Interviewer: How does a small helix bind a surface that mixes acidic side chains with hydrophobic patches? The target is a Pseudocercospora protein, the ubiquitin 3 binding protein But2 C-terminal domain-containing protein, and its partner is a 63-residue minibinder.

Target: MRGLLTILATALSAAASQPPGQQSWCRQDVLKEGLVPQLIVPIDISKPNIHYGPSKNGTAGGKISSVFNFDIPTSAANKTCAISFLFPNETQIDPSAFVYSGREHKFRFTLLEGAAMANSTYGSAPRSKMKLAEKELPVGDDKMIEAIDCPAGEIIGIWWEAMYDSYLSFVQDSAPCPIGLYVDID

Starting binder: MPRPLDDTPENRAYWRAEYVFQLRKYFAERGRRFDAARYSYDELKRRYLANGGDVERLAAELL

Backbone model:
């Protein structure tokens, strides 16, 4: 029982740990340096003083919208932040990862003056700074929402709302393929 | 509704990011990685237009 077992120094951790079949289903290379949101907070325009707390889901539909916070690293200085929505198709993700209804499938994205807090409400959320885009979000289609100069060293809030009768709720960054809102640093 | 191709600073930044996003998508579908650092906005726009404004043809040229 003489241990010569200190050999496993393979640092191919992320790529080497993926199941072979999973790589054929996901387009994870669409992003160069994709940031995940640090916080997602649902807010209700009809109940402007009620807070719901942090969620794993992004939800937009009816009176509900969501704010996504991103912590932009200082290393992003002089880079472009591409705000992106990744939407794998139903064969690439657990069917329970999202609920999608409505005929229009159209949504609005707005950059806020600051980041949400865990206890933010509709009434206490930061004010709008800049409209980013209005986009249809088709299942199975990845979209770039907008590109901005990276606000390096800031935590930003992105407000996501449904337009018309659109409704989407999704588990952000659900496995096996990424779904949701990302900020890609390039 | 697509943004104009005018070379305002905001449109240049948007379209570079859009070209890169679409090219990464098409390369990834083919098991390849697109190296955006090799190309400027002006070069991507020029090649895009030379390919008839078709990202798939642009991607095929750059593969």
């Amino acid at each position: 029982m003489r241990g010569l077992l200190t050999i496993l120094a393979t640092a191919l951790s992320a790529a080497a740990s993926q199941p072979p079949g999973q790589q054929s289903w996901c387009r994870q290379d669409v992003l160069k340096e994709g940031l995940v949101p640090q916080l997602i907070v649902p807010i209700d325009i009809s109940k402007p003083n009620i807070h719901y707390g942090p969620s794993k889901n992004g939800t937009a539909g009816g009176k509900i919208s969501s704010v996504f916070n991103f912590d932009i690293p200082t290393s992003a200085a002089n880079k472009t932040c591409a705000i992106s929505f990744l939407f794998p198709n139903e064969t690439q993700i657990d069917p329970s990862a999202f609920v999608y209804s409505g005929r229009e499938h159209k949504f609005r994205f707005t950059l806020l003056e600051g980041a949400a807090m865990a206890n933010s409400t509709y009434g206490s959320a930061p004010r709008s700074k800049m409209k980013l885009a209005e986009k249809e979000l088709p299942v199975g289609d990845d979209k770039m929402i907008e590109a901005i100069d990276c606000p390096a060293g800031e935590i930003i809030g992105i407000w996501w709302e449904a337009m018309y009768d659109s409704y989407l709720s999704f588990v952000q960054d659900s496995a096996p393929c990424p779904i949701g809102l990302y900020v890609d640093i390039d | 509704m697509p943004r104009p191709l005018d070379d305002t600073p905001e449109n240049r930044a948007y379209w570079r990011a859009e070209y890169v996003f679409q090219l990464r998508k098409y390369f990834a579908e083919r098991g390849r990685r697109f190296d955006a650092a090799r190309y400027s906005y002006d070069e991507l726009k020029r090649r895009y237009l030379a390919n008839g404004g078709d990202v798939e043809r642009l991607a095929a040229e750059l593969l």

Designer: Burying charges is costly unless they find partners, so both chemistry and shape matter. The structures here are modelled, and every effect on binding is a prediction drawn from them. Each variant makes one substitution in the baseline, the best binder so far.

Interviewer: K25, in the binder's first helix, forms a salt bridge with target D141. Would K25R strengthen the grip?

Designer: No, the predicted grip weakens. Arginine pairs with target D141 and D142 and touches V30, but it also approaches target R27, where repulsion may outweigh the gains.

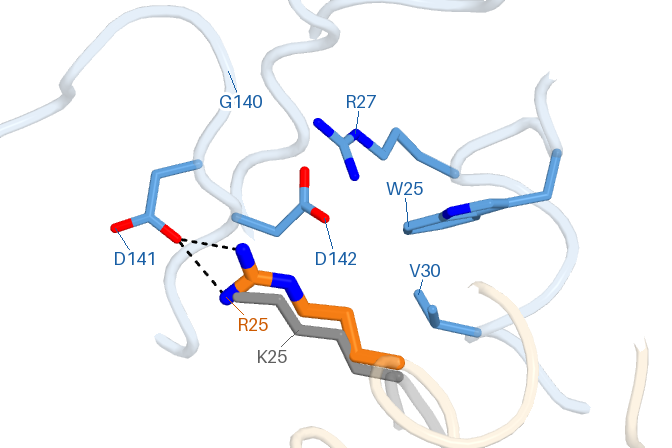
K25R, with the old side chain gray, the new one orange, and target residues, including R27, D141 and D142, blue. Here and below, any dashes link polar atoms that lie close in one sampled model; only those that persist from model to model count as bonds in the text.

Interviewer: Binder loop residue R3 pairs with target E146. Does R3Y weaken or strengthen binding?

Designer: It weakens predicted binding. Tyrosine finds no lasting contact and the binder shifts, suggesting that the salt bridge helps position it.

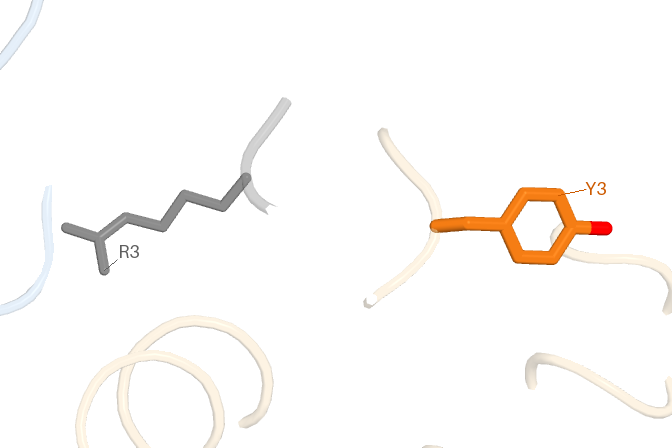
R3Y, with the old binder laid onto the new pose and no target residue near enough to draw.

Interviewer: Binder R24, in the first helix, lies against target V30 and K32 and pairs with D184 and D186. Would R24V be preferred over the baseline?

Designer: No, the baseline is predicted to bind far better. No reliable binding arrangement emerges, plausibly because valine cannot replace the salt bridges.

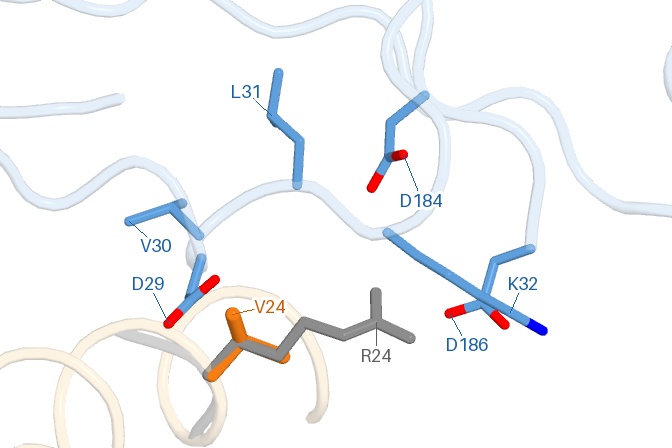
R24V laid onto the earlier pose, with target V30, K32, D184 and D186.

Interviewer: On the same helix, A17 rests on target M144. Does A17K show enhanced affinity?

Designer: No, computed affinity is greatly diminished, and the binder's placement becomes uncertain. Lysine may be too long and too polar for this close hydrophobic contact.

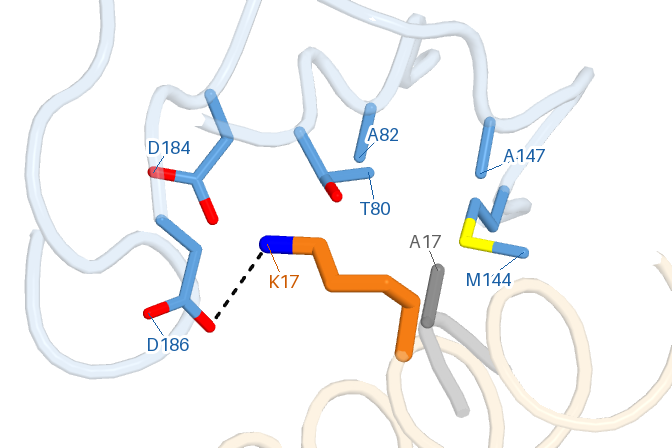
A17K with target T80, A82, M144 and A147.

Interviewer: Does R24G, removing the side chain that reaches target D184 and D186, enhance binding?

Designer: No, it reduces predicted binding. Glycine only grazes target V30. Binder R16 picks up target D186, which may partly offset the lost salt bridges and soften the decline compared with valine.

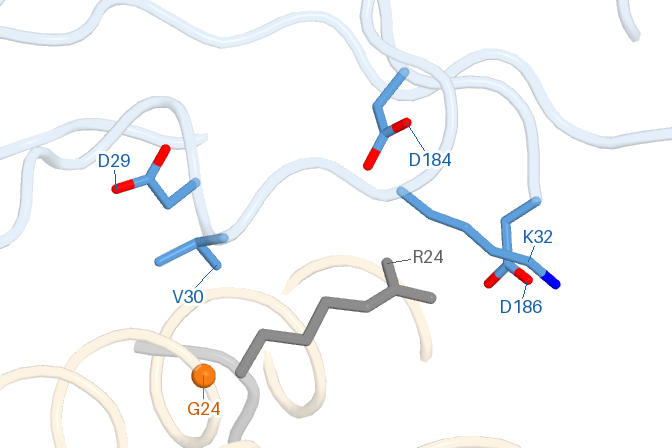
R24G with target V30, K32, D184 and D186.

Interviewer: Y14, in the binder's first helix, also leans on target M144. Your verdict on Y14N: tighter, looser or the same?

Designer: Looser, in the model. Asparagine hydrogen-bonds to target E146 and the A147 backbone, but binder positions 14 and 17 both lose touch with target M144. The polar gains apparently cannot repay that packing.

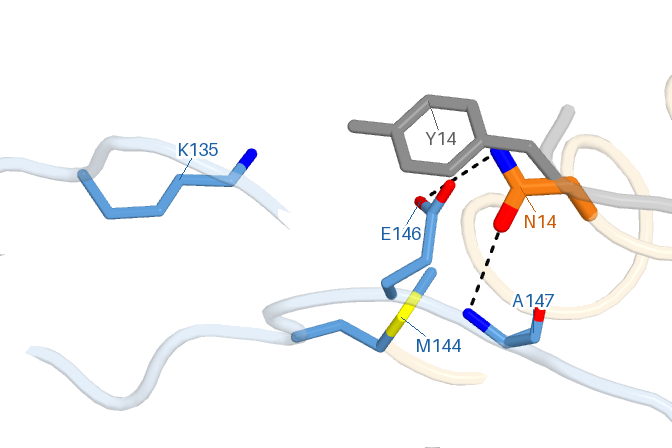
Y14N with target K135, M144, E146 and A147.

Interviewer: Would R24Y, replacing the partner of target D184 and D186 with an aromatic ring, strengthen the grip?

Designer: No, the predicted grip is much weaker, with no dependable placement. Bulk and a hydroxyl seem poor replacements for the charge.

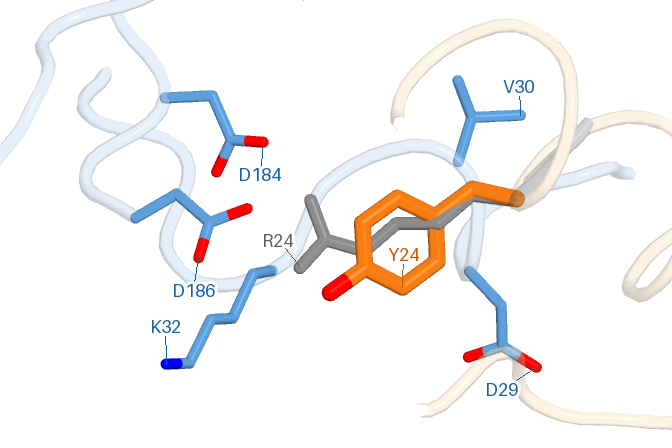
R24Y laid onto the earlier pose, with target V30, K32, D184 and D186.

Interviewer: Binder R24 also touches hydrophobic V30 on the target. Does R24L weaken or strengthen binding?

Designer: It weakens predicted binding sharply, leaving the complex poorly defined. Leucine suits helices and hydrophobic neighbours, so the missing charge is again the likely cause.

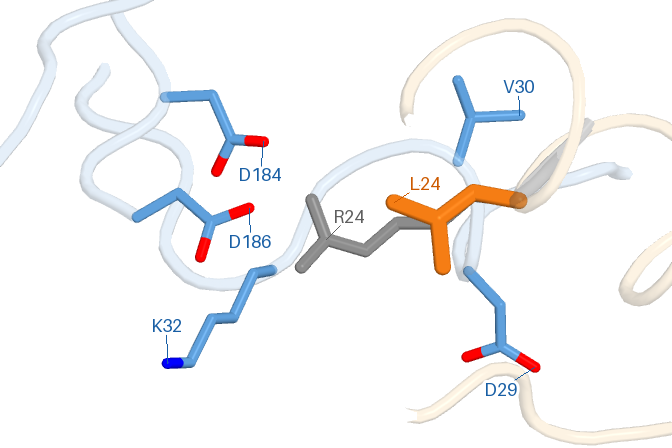
R24L laid onto the earlier pose, with target V30, K32, D184 and D186.

Interviewer: A13, in the binder's first helix, just brushes target A147. Would A13R be preferred over the baseline?

Designer: Yes, it is predicted to bind far better and becomes the baseline. Arginine lies along target T80, A147, I148 and D149, hydrogen-bonds to the A147 backbone and forms a salt bridge with D149. Binder E18 loses target M144, but reaching an unused acidic patch probably more than compensates.

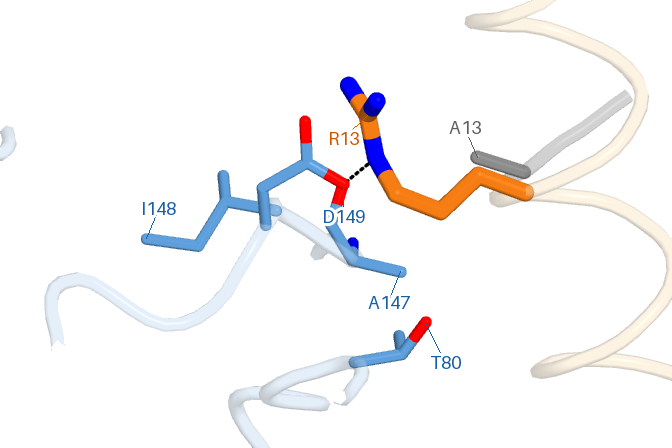
A13R with target T80, A147, I148 and D149.

Interviewer: In this baseline, E29, late in the first helix, touches target W25. Does E29R show enhanced affinity?

Designer: No, expected affinity is comparable, so glutamate stays. Arginine merely skims target G140, suggesting that neither charge contributes much here.

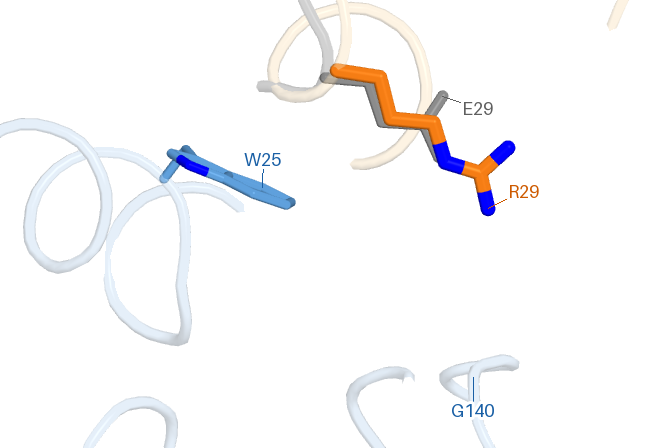
E29R with target W25 and G140.

Interviewer: L63, in the binder's terminal loop, has no persistent target contact. Does L63A enhance binding?

Designer: No, predicted binding is essentially unaltered, and leucine stays. Alanine makes no lasting contact either, as expected away from the interface.

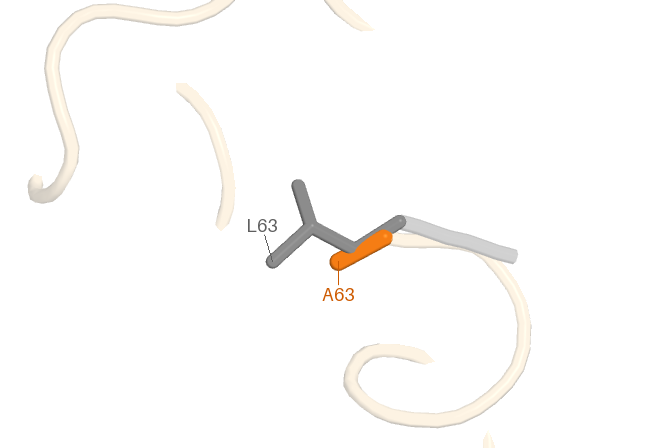
L63A, with no target residue near enough to draw.

Interviewer: F21, in the binder's first helix, sits against target V30, L86, D142, K143 and M144. Is F21Y tighter, looser or the same?

Designer: About the same by prediction, so it is not kept. Tyrosine hydrogen-bonds to target D142 and touches L31 but leaves K143 and M144, while binder K25 switches from target D141 to D142. Gains and losses may cancel.

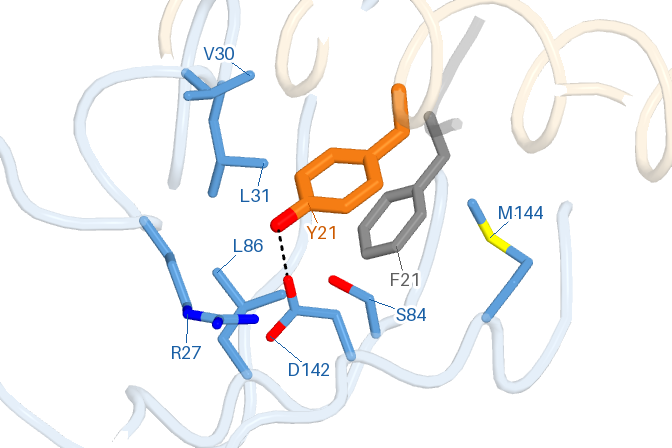
F21Y with target V30, L31, L86, D142 and M144.

Interviewer: Would F21M, replacing that ring between target V30 and M144 with a flexible chain, strengthen the grip?

Designer: Yes, it strengthens predicted binding and joins A13R in the baseline. Methionine keeps target D142, K143 and M144. Binder R16 gains a salt bridge to target D186, and binder Q22 hydrogen-bonds to the target's D142 backbone. Flexibility may let the helix settle better, although binder R13 loses target A147 and I148, and binder R24 nears the like-charged target R27.

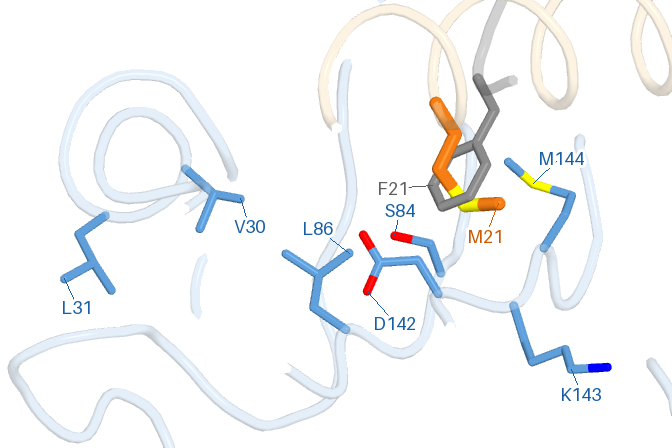
F21M with target V30, L86, D142, K143 and M144.

Interviewer: Binder R24 now presses against target R27 while pairing with D184. Does R24I weaken or strengthen binding?

Designer: It weakens predicted binding severely, and no convincing arrangement remains. Even beside another positive charge, the salt bridge appears worth keeping.

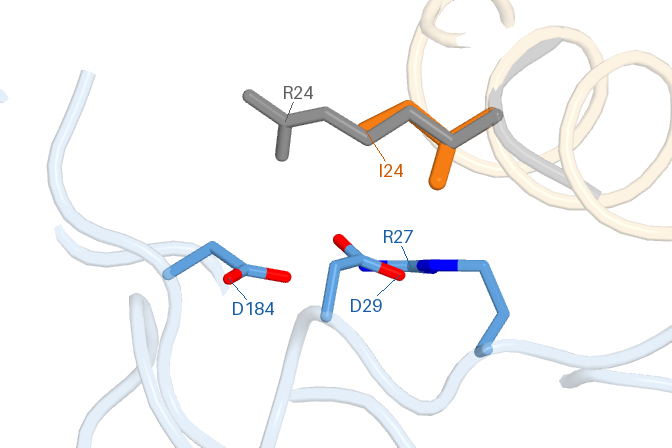
R24I laid onto the earlier pose, with target R27, D29 and D184.

Interviewer: Binder loop residue R33 now pairs with target E33. Would R33N be preferred over the baseline?

Designer: No, neither is predicted to bind better, so arginine stays. Asparagine holds no steady contact, implying that this salt bridge adds little.

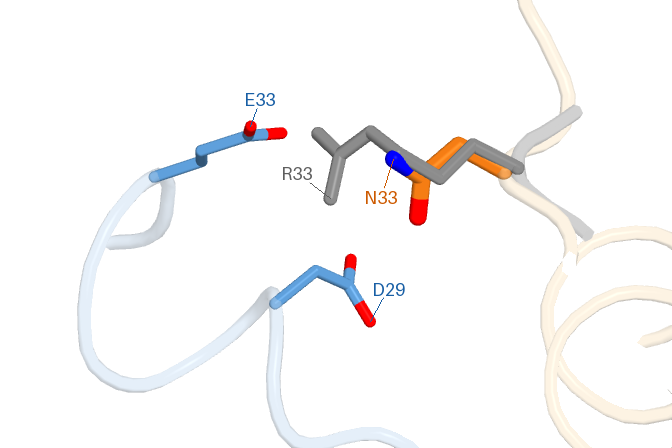
R33N with target D29 and E33.

Interviewer: Binder Y14 now hydrogen-bonds to target K135 and covers M144 and E146. Does Y14K show enhanced affinity?

Designer: No, computed affinity is diminished. Lysine pairs with target E146, but binder R3 loses that same partner. As with asparagine, giving up the packing on target M144 is a likely cost.

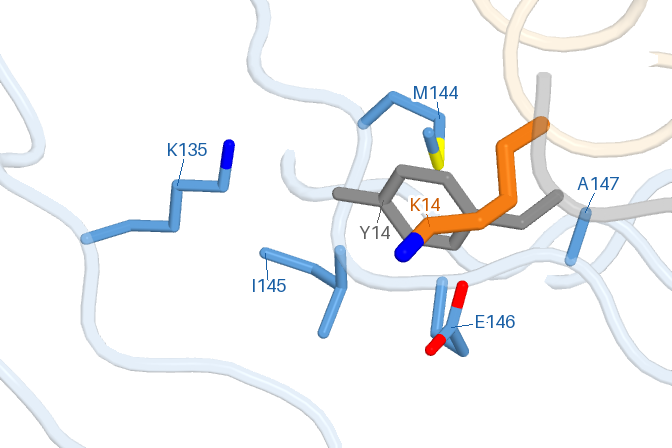
Y14K with target K135, M144 and E146.

Interviewer: A28, late in the binder's first helix, rests against target C26. Does A28Q enhance binding?

Designer: No, it greatly reduces predicted binding. Glutamine meets target R27, the binder shifts, and its Q22 loses the hydrogen bond to target D142. The longer side chain may push the helix out of position.

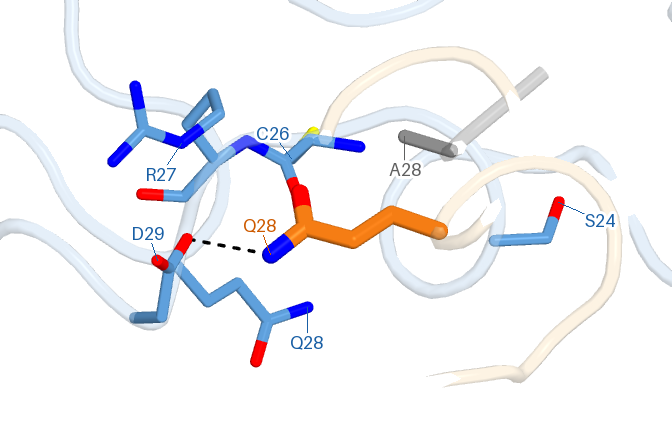
A28Q with target S24, C26, R27 and D29.

Interviewer: Which design comes out best overall?

Designer: The one carrying A13R and F21M. It is predicted to bind far better than the start, with a confidently modelled interface.

Final binder: MPRPLDDTPENRRYWRAEYVMQLRKYFAERGRRFDAARYSYDELKRRYLANGGDVERLAAELL

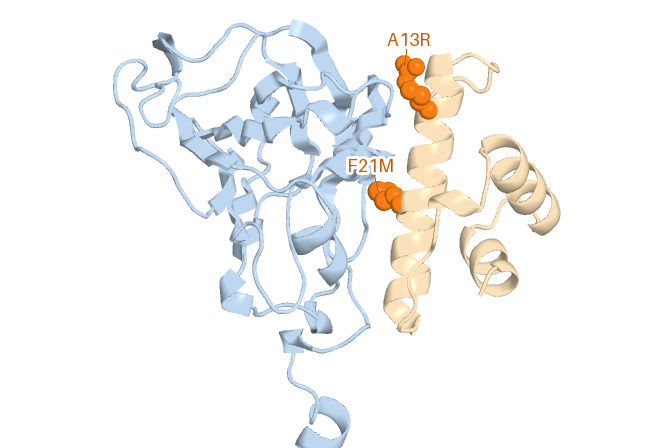
The final complex, with the target pale blue, the binder pale orange, and the A13R and F21M side chains as orange spheres.

Interviewer: What does this target want from a binder?

Designer: The predictions favor a helix that covers target M144 and reaches the surrounding acids with arginines. Binder R13 pairs with target D149, binder R24 with target D184, and binder loop residue R3 with target E146. Around target M144, they favor a binder with aromatic Y14, small A17 and flexible, hydrophobic M21. Farther along, lysine fares better than arginine at binder position 25, and alanine much better than glutamine at 28.

They argue against uncharged replacements for binder R24, lysine at 17, and trading the ring at 14 for polar contacts, while the substitutions at 29, 33 and 63 matter little. A new salt bridge or hydrogen bond has to be weighed against the packing and pairing it displaces.